Client: The target is a bacterial Fe2OG dioxygenase domain-containing protein.

Target sequence: MPAGQPDLFAAAPALPPGFRHWDEAVPREEERALLEAFAALDFAAFAFHGHAGRRRVVSFGRAYDFEREALRDAPPIPPFLLALRGRVAALAGLAPETLGQVLVTEYPPGAAIGWHRDKAVFGDVLGVSLGAPCLFRLRRKAGASWQRASLRLEPRSAYLLRGPARTEWEHSIPPIAEGLRHSVTFRTLRGT

Starting minibinder: MNPDDTPEERRLKRELLRLLDELMAKVKDPEEKREIVDMYRDAMRGQGFLYDAIYIFKKLLKR

This is the structural model for those sequences.
């Protein structure tokens, strides 16, 4: 609260139970190296019914096949992502090898993701944000109304979706106004 | 329209419907029409695809 401003009605909306976030989870030097390495990745446009969306993606370990609604094998996780996997696994209290799916996403200006939850085949979700910042919005239906929360994902930040945040709340990213954002999403696999 | 839609979702859904109407008037191939309707239906189900569908429909209209 700024000094001298009473806010009798503000409780900052609580982030959902099971949501965690860390600013500066990735050193600047590591971010620079990751972004440089991404230039060699074979990104493809996210496909929706065979048509190219605005964001570009590449998966490692396992990949979700939206048409078959199932997991399939993907190329092995490249070595340059293993340090990052170890870092986010430690933040989440997970063994690194349980993060069996990695998705690298490139968001040019205008790219967005509408309200959704990650697919049920996945367990915990960890996201790393690099480059341009974004607004990360969360919501859950509560009777006739919505509970809402949001935060700005700064460059080099990480988040965890676990428990209610993962299973009950939806999330979205409105269109990126300017700059290029990359994310690296690590997921555990549910119930094999 | 779902009564639980936010004002943003209502605006996006109205935009997508307007684009669908334009595409149905422009596209002649029945199989392409079916594909476009399928994209519309999936995006309207609120699985995160509204922005993707709008982007794609605008591209298809510019062909």

Consultant: All structures here are predicted, and each effect comes from comparing modelled interfaces, not from measurement.

Client: What does F49L+A53V do to the binder?

Consultant: Loop residue Phe49 packs against the target's Phe46, Phe48 and Phe66, while Ala53 in helix 3 grazes target Phe48. Computed binding goes down. Leu49 keeps all three partners and Val53 settles against Phe48, but binder Ile56 loses that ring. Leucine may fill the aromatic cluster less well, or valine may crowd its neighbour. We keep the starting design as the reference.

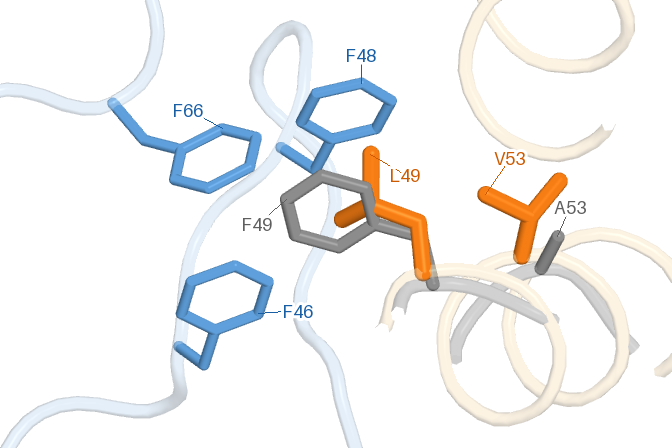
F49L+A53V beside target Phe46, Phe48 and Phe66, with old side chains gray, new ones orange and target residues blue. Dashes in these pictures mark polar contacts in a single prediction; the description keeps to bonds found in a majority of the models.

Client: And A43S+Q47K+G48R?

Consultant: Ala43 in helix 2 brushes target Phe48. In the loop, Gln47 skims target Trp115 and His116, and Gly48 makes backbone hydrogen bonds with target Gly114 and Trp115. Predicted binding is greatly reduced, and the mutant cannot be placed reliably. Added positive charge near the target's arginines could be responsible, but no swap can be singled out.

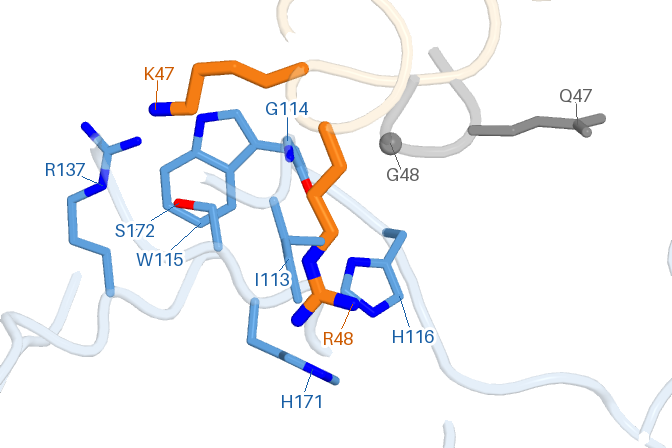
G48R and Q47K laid onto the reference pose, near target Gly114, Trp115, His116 and Arg137.

Client: How about Q47L+F49L+A53Y?

Consultant: Again, Phe49 sits among the target's phenylalanines, while Gln47 and Ala53 make only glancing contact. This mutant comes out far behind in the prediction. Leu49 retains only target Phe48, and Leu47 hardly engages. Tyr53 lies against target Phe48 and His49, but binder Met39 and Asp42 lose Phe48. The bulky tyrosine plausibly disturbs the packing around that ring.

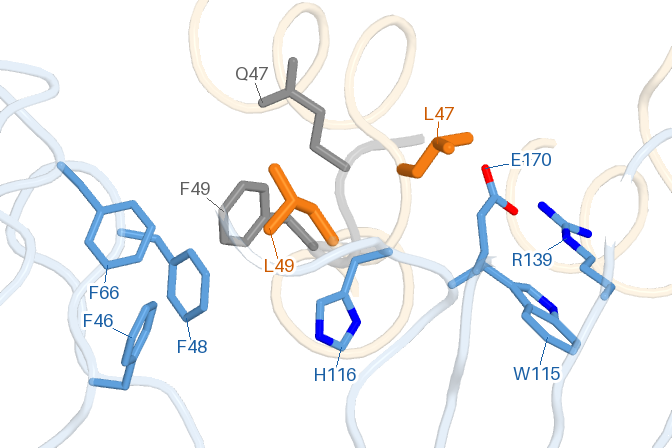
F49L and Q47L with target Phe46, Phe48, Phe66, Trp115 and Arg139.

Client: What happens with D21R?

Consultant: Asp21 in helix 1 has no lasting contact with the target. The swap is predicted to be neutral. Arginine finds no partner either, which probably explains why reversing the charge matters so little.

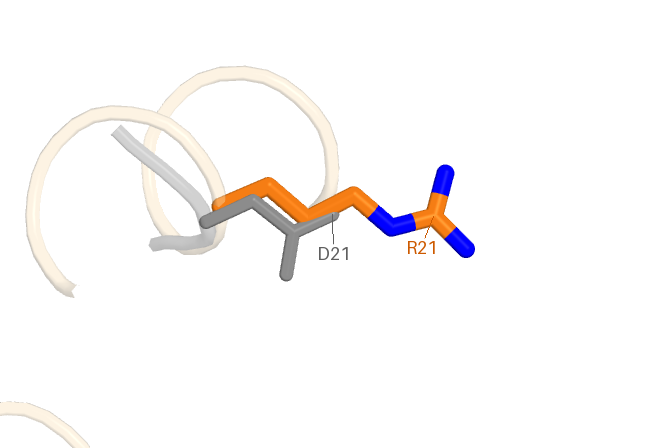
D21R, with no target residue near enough to draw.

Client: And Y40F?

Consultant: Tyr40 in helix 2 also lacks a steady target partner. Predicted binding is essentially unchanged. Phe40 stays out of the interface, and although binder Ala43 gains packing on target Phe48 and Gln47 a hydrogen bond to target Lys119, the reference stands.

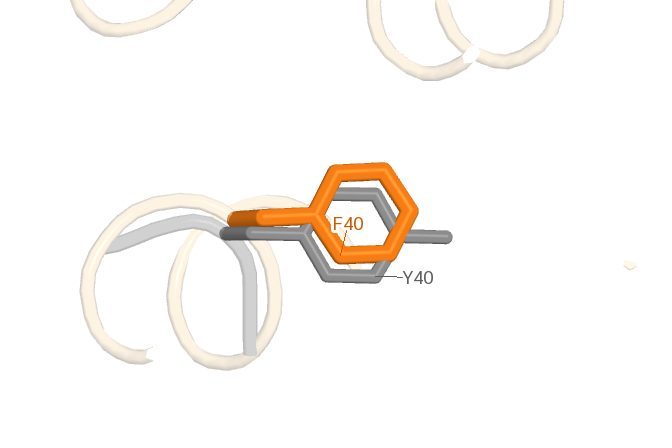
Y40F, with no target residue in drawing range.

Client: What about D38K+F49D?

Consultant: Asp38 in helix 2 just reaches target His49, and Phe49 occupies the aromatic cluster. The modelled interface deteriorates. Lys38 makes no stable contact. Asp49 hydrogen-bonds to the backbone of target Gly114, but the ring packing disappears, as do binder Gly48's backbone bonds. A small charged group is probably a poor substitute among phenylalanines, though Lys38 may contribute.

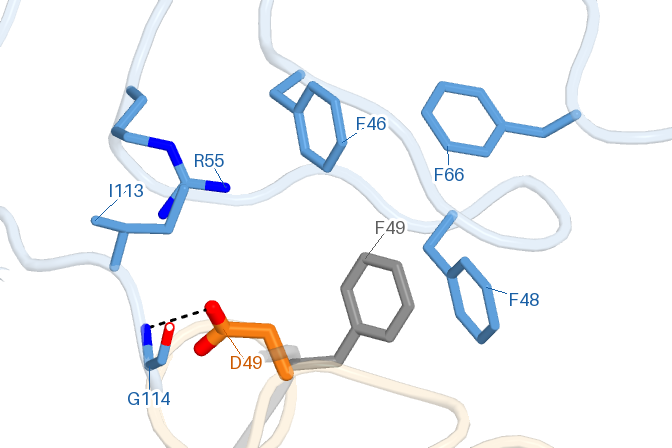
F49D amid target Phe46, Phe48, Phe66 and Gly114.

Client: How does E9D+R45K+G46K fare?

Consultant: Glu9 in helix 1 packs on target Trp115 and forms a salt bridge with target Arg139. Arg45 has no regular partner, and Gly46 brushes Trp115. Computed binding goes up, making this mutant the reference. Asp9 keeps the bridge without the packing, Lys45 stays free, and Lys46 only grazes target Glu69. Binder Asp42, Ala43 and Tyr51 gain packing on target His49, Phe48 and Ile113, respectively. The binder may sit more snugly, but the credit cannot be divided.

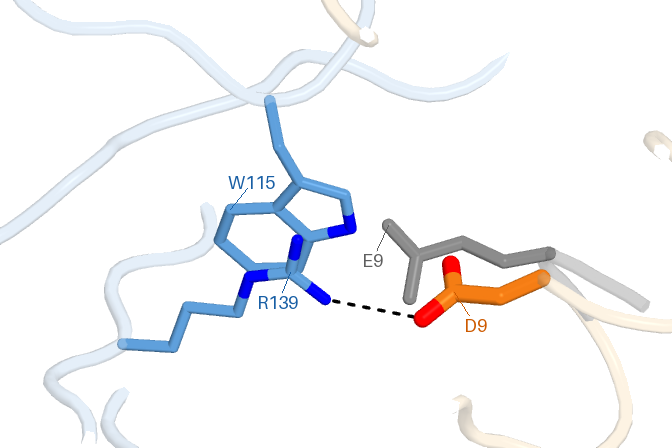
E9D beside target Trp115 and Arg139.

Client: From there, what does Q47G do?

Consultant: In this reference, Gln47 hydrogen-bonds to target Arg139. The mutant comes out about level in the prediction and is set aside. Glycine merely skims target Gly114 and Trp115, so the lost bond seems to be worth little.

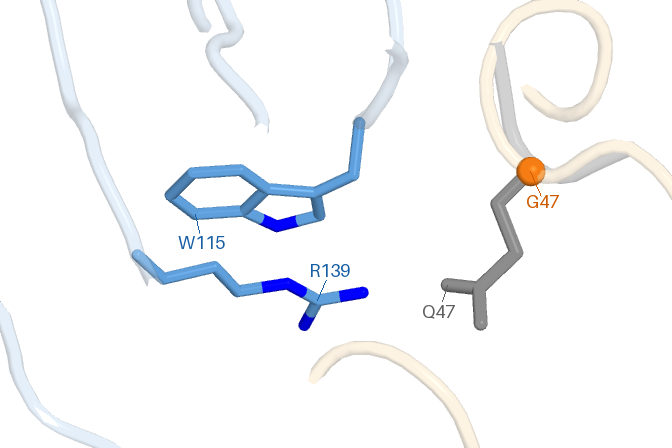
Q47G near target Trp115 and Arg139.

Client: And Q47Y?

Consultant: It replaces the same glutamine, with its bond to target Arg139. The swap is predicted to be beneficial and joins the reference. Yet Tyr47 only lightly touches target Gly114, Trp115 and Arg139, and binder Tyr51 loses target Ile113. The contacts do not explain the gain.

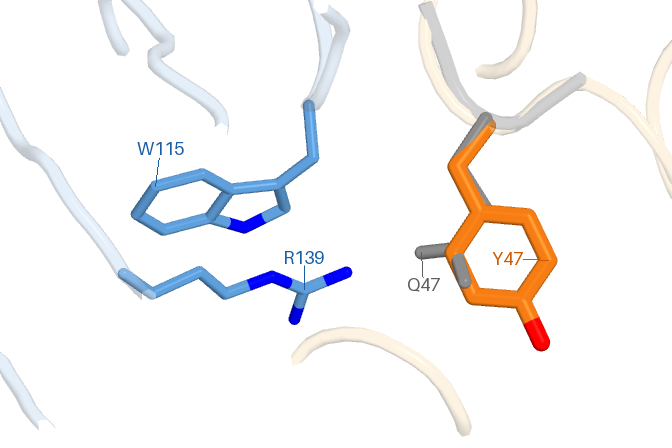
Q47Y alongside target Trp115 and Arg139.

Client: What about E31K+G48H?

Consultant: Glu31 in helix 2 holds no target contact, while Gly48 has its backbone bonds to target Gly114 and Trp115. The modelled interface improves, and both swaps are carried forward. His48 preserves those bonds and adds packing against target Phe66, Ile113 and His116, whereas Lys31 stays unengaged. A ring filling space that glycine leaves empty is the likelier cause, although the swaps are not tested separately.

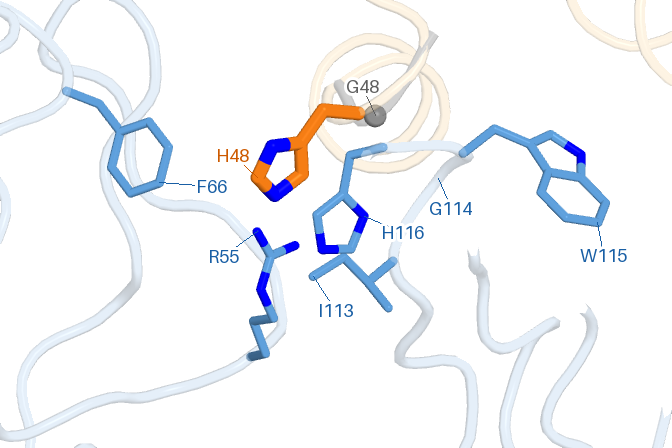
G48H among target Phe66, Ile113, Gly114, Trp115 and His116.

Client: How does T6N turn out?

Consultant: Thr6, in the binder's opening loop, rests on target Trp146. Predicted binding is reduced. Asn6 loses that packing and only brushes target Trp115, Arg139 and Arg148. Threonine's methyl group probably suits the indole ring better than a polar amide does.

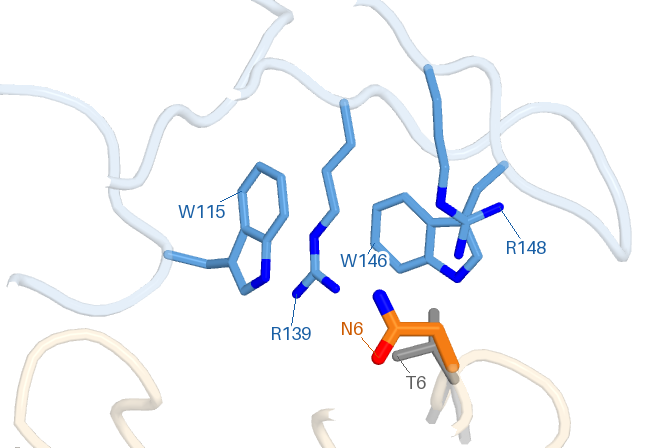
T6N with target Trp115, Arg139, Trp146 and Arg148.

Client: And K59W?

Consultant: Lys59 in helix 3 hydrogen-bonds to the backbone of target Ala52. Computed binding hardly moves. Tryptophan finds no steady partner, and binder Thr6 slips off target Trp146. The lysine's bond looks dispensable, but the large ring offers no reason to change the reference.

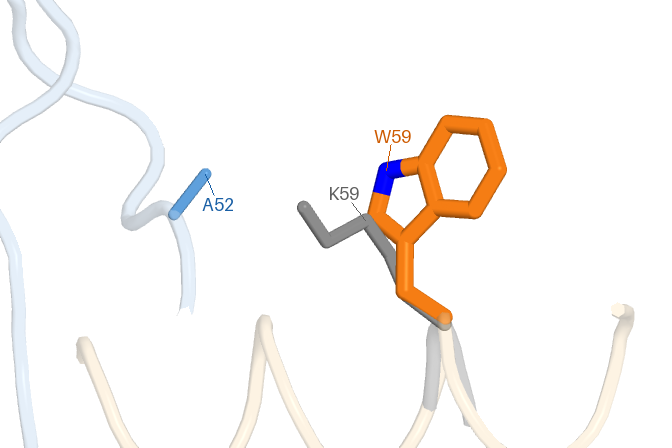
K59W next to target Ala52.

Client: What does Y55F do?

Consultant: Tyr55 in helix 3 lies against target Gly53 and Arg54. The swap is predicted to be neutral, so tyrosine stays. Phenylalanine packs on the same residues, suggesting that the ring makes the contact and the hydroxyl adds little.

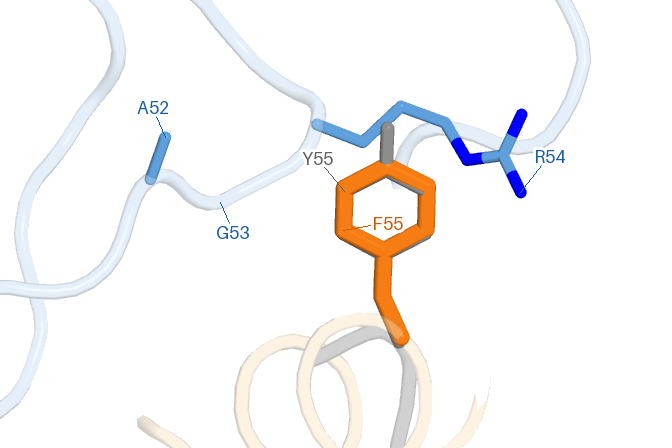
Y55F against target Ala52, Gly53 and Arg54.

Client: How about D9Y?

Consultant: Asp9 forms the salt bridge with target Arg139. This mutant comes out behind in the prediction. Tyrosine packs on target Trp115 but gives up the bridge. Nearby, binder Asp4 loses its packing on target Lys141 and its backbone bond to Trp146, and binder Thr6 leaves Trp146 too. An acid here probably helps anchor this whole end of the binder.

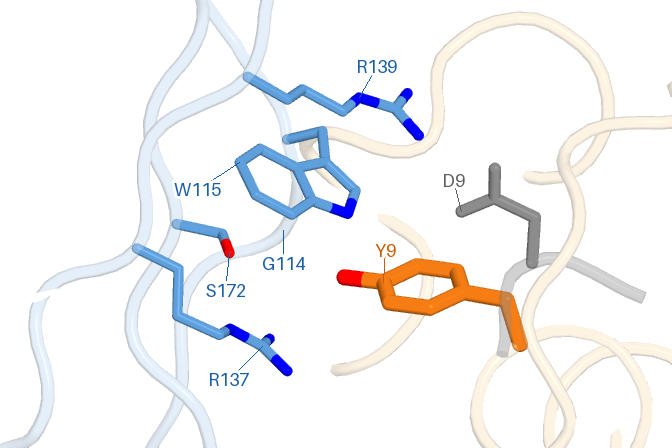
D9Y near target Trp115, Arg137 and Arg139.

Client: And D42E?

Consultant: Asp42 in helix 2 packs on target Phe48 and His49 and hydrogen-bonds to that histidine. Predicted binding is about the same, and the reference stays. Glutamate keeps the bond and Phe48 but no longer packs on His49, while binder Ala43 and Ala53 lose Phe48. Either acid appears to serve.

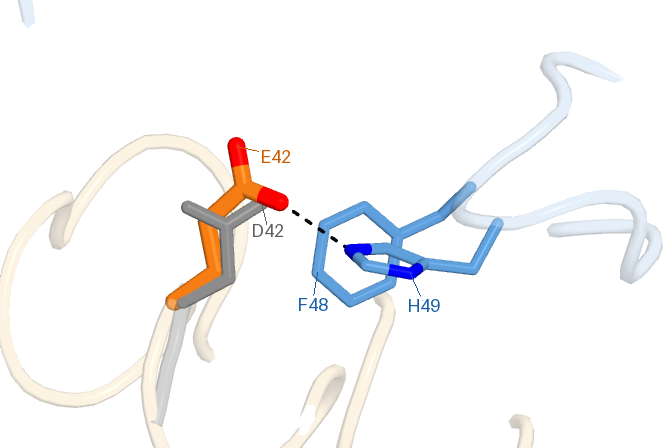
D42E beside target Phe48 and His49.

Client: What happens with H48G+F49D+Y51E?

Consultant: Binder His48 and Phe49 hold the loop against the target's aromatic cluster and the segment from Ile113 to His116. Tyr51 in helix 3 covers target Ala112, Ile113, Gly114 and Pro175. The modelled interface deteriorates sharply. Gly48 keeps only the backbone bond to target Trp115, Asp49 only target Phe48, and Glu51 only target Ala112. Stripping three rings from a largely nonpolar surface and adding two charges is the likely cause, with each swap's share unknown.

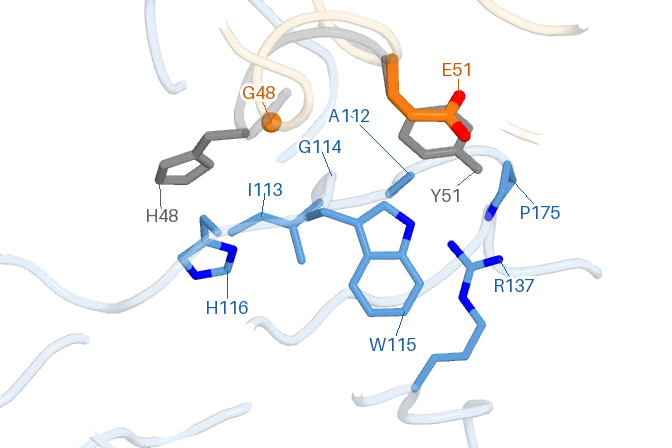
H48G and Y51E with target Ala112, Ile113, Gly114, Trp115, His116 and Pro175.

Client: And E8Q?

Consultant: Glu8 in helix 1 makes a salt bridge with target Arg137. Computed binding holds roughly steady, and the swap is not kept. Glutamine hydrogen-bonds to the same arginine, so a polar partner seems sufficient without the charge.

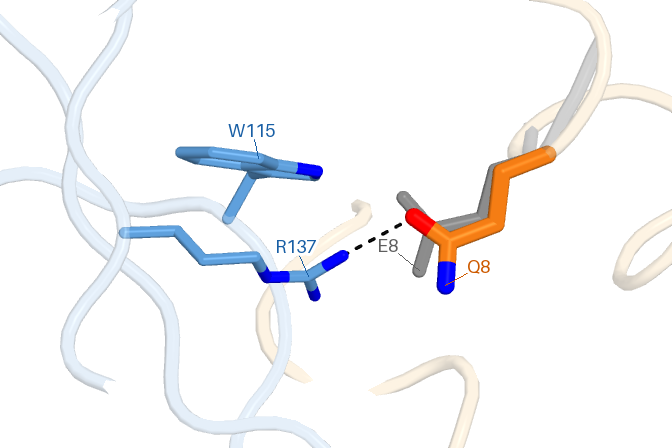
E8Q near target Trp115 and Arg137.

Client: Which design is best overall?

Consultant: The one carrying E9D+E31K+R45K+G46K+Q47Y+G48H. It comes out far ahead of the start in the prediction, with a confidently modelled interface.

Final sequence: MNPDDTPEDRRLKRELLRLLDELMAKVKDPKEKREIVDMYRDAMKKYHFLYDAIYIFKKLLKR

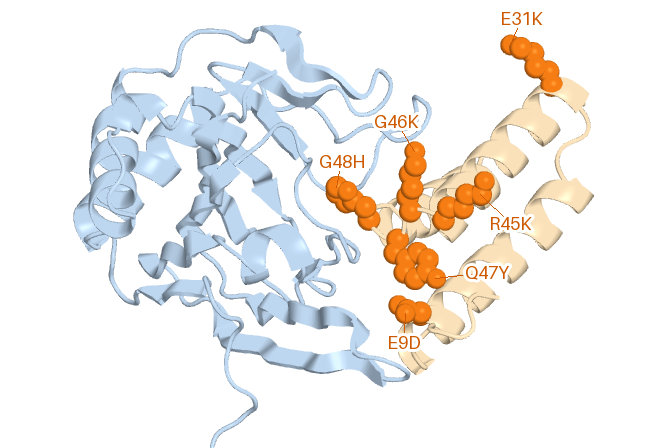
The whole final complex, with the target pale blue, the binder pale orange and side chains that differ from the start as orange spheres.

Client: So what does this target want from a binder?

Consultant: The predictions favor a ring-rich centre. That means binder Phe49 among target Phe46, Phe48 and Phe66, Tyr51 over the target's Ala112 to Gly114 stretch and Pro175, and His48 adding packing while its backbone pairs with target Gly114 and Trp115. Tyrosine is preferred at binder position 47, for unclear reasons.

Around that centre, binder Met39, Ala43, Ala53 and Ile56 give nonpolar cover to target Phe48, and binder Asp52 pairs with target Arg55. Binder position 42 accepts either acid and position 55 either tyrosine or phenylalanine. At the binder's N-terminal end, the models favor an acid at 9 for target Arg139, threonine at 6 for target Trp146, and a hydrogen-bonding partner at 8 for target Arg137.

They argue against trading the central rings for acids or losing the salt bridge at 9. Leucine at 49 with a larger residue at 53 also looks unfavorable, as does the mutant pairing Lys47 with Arg48, though those warnings rest on combined swaps.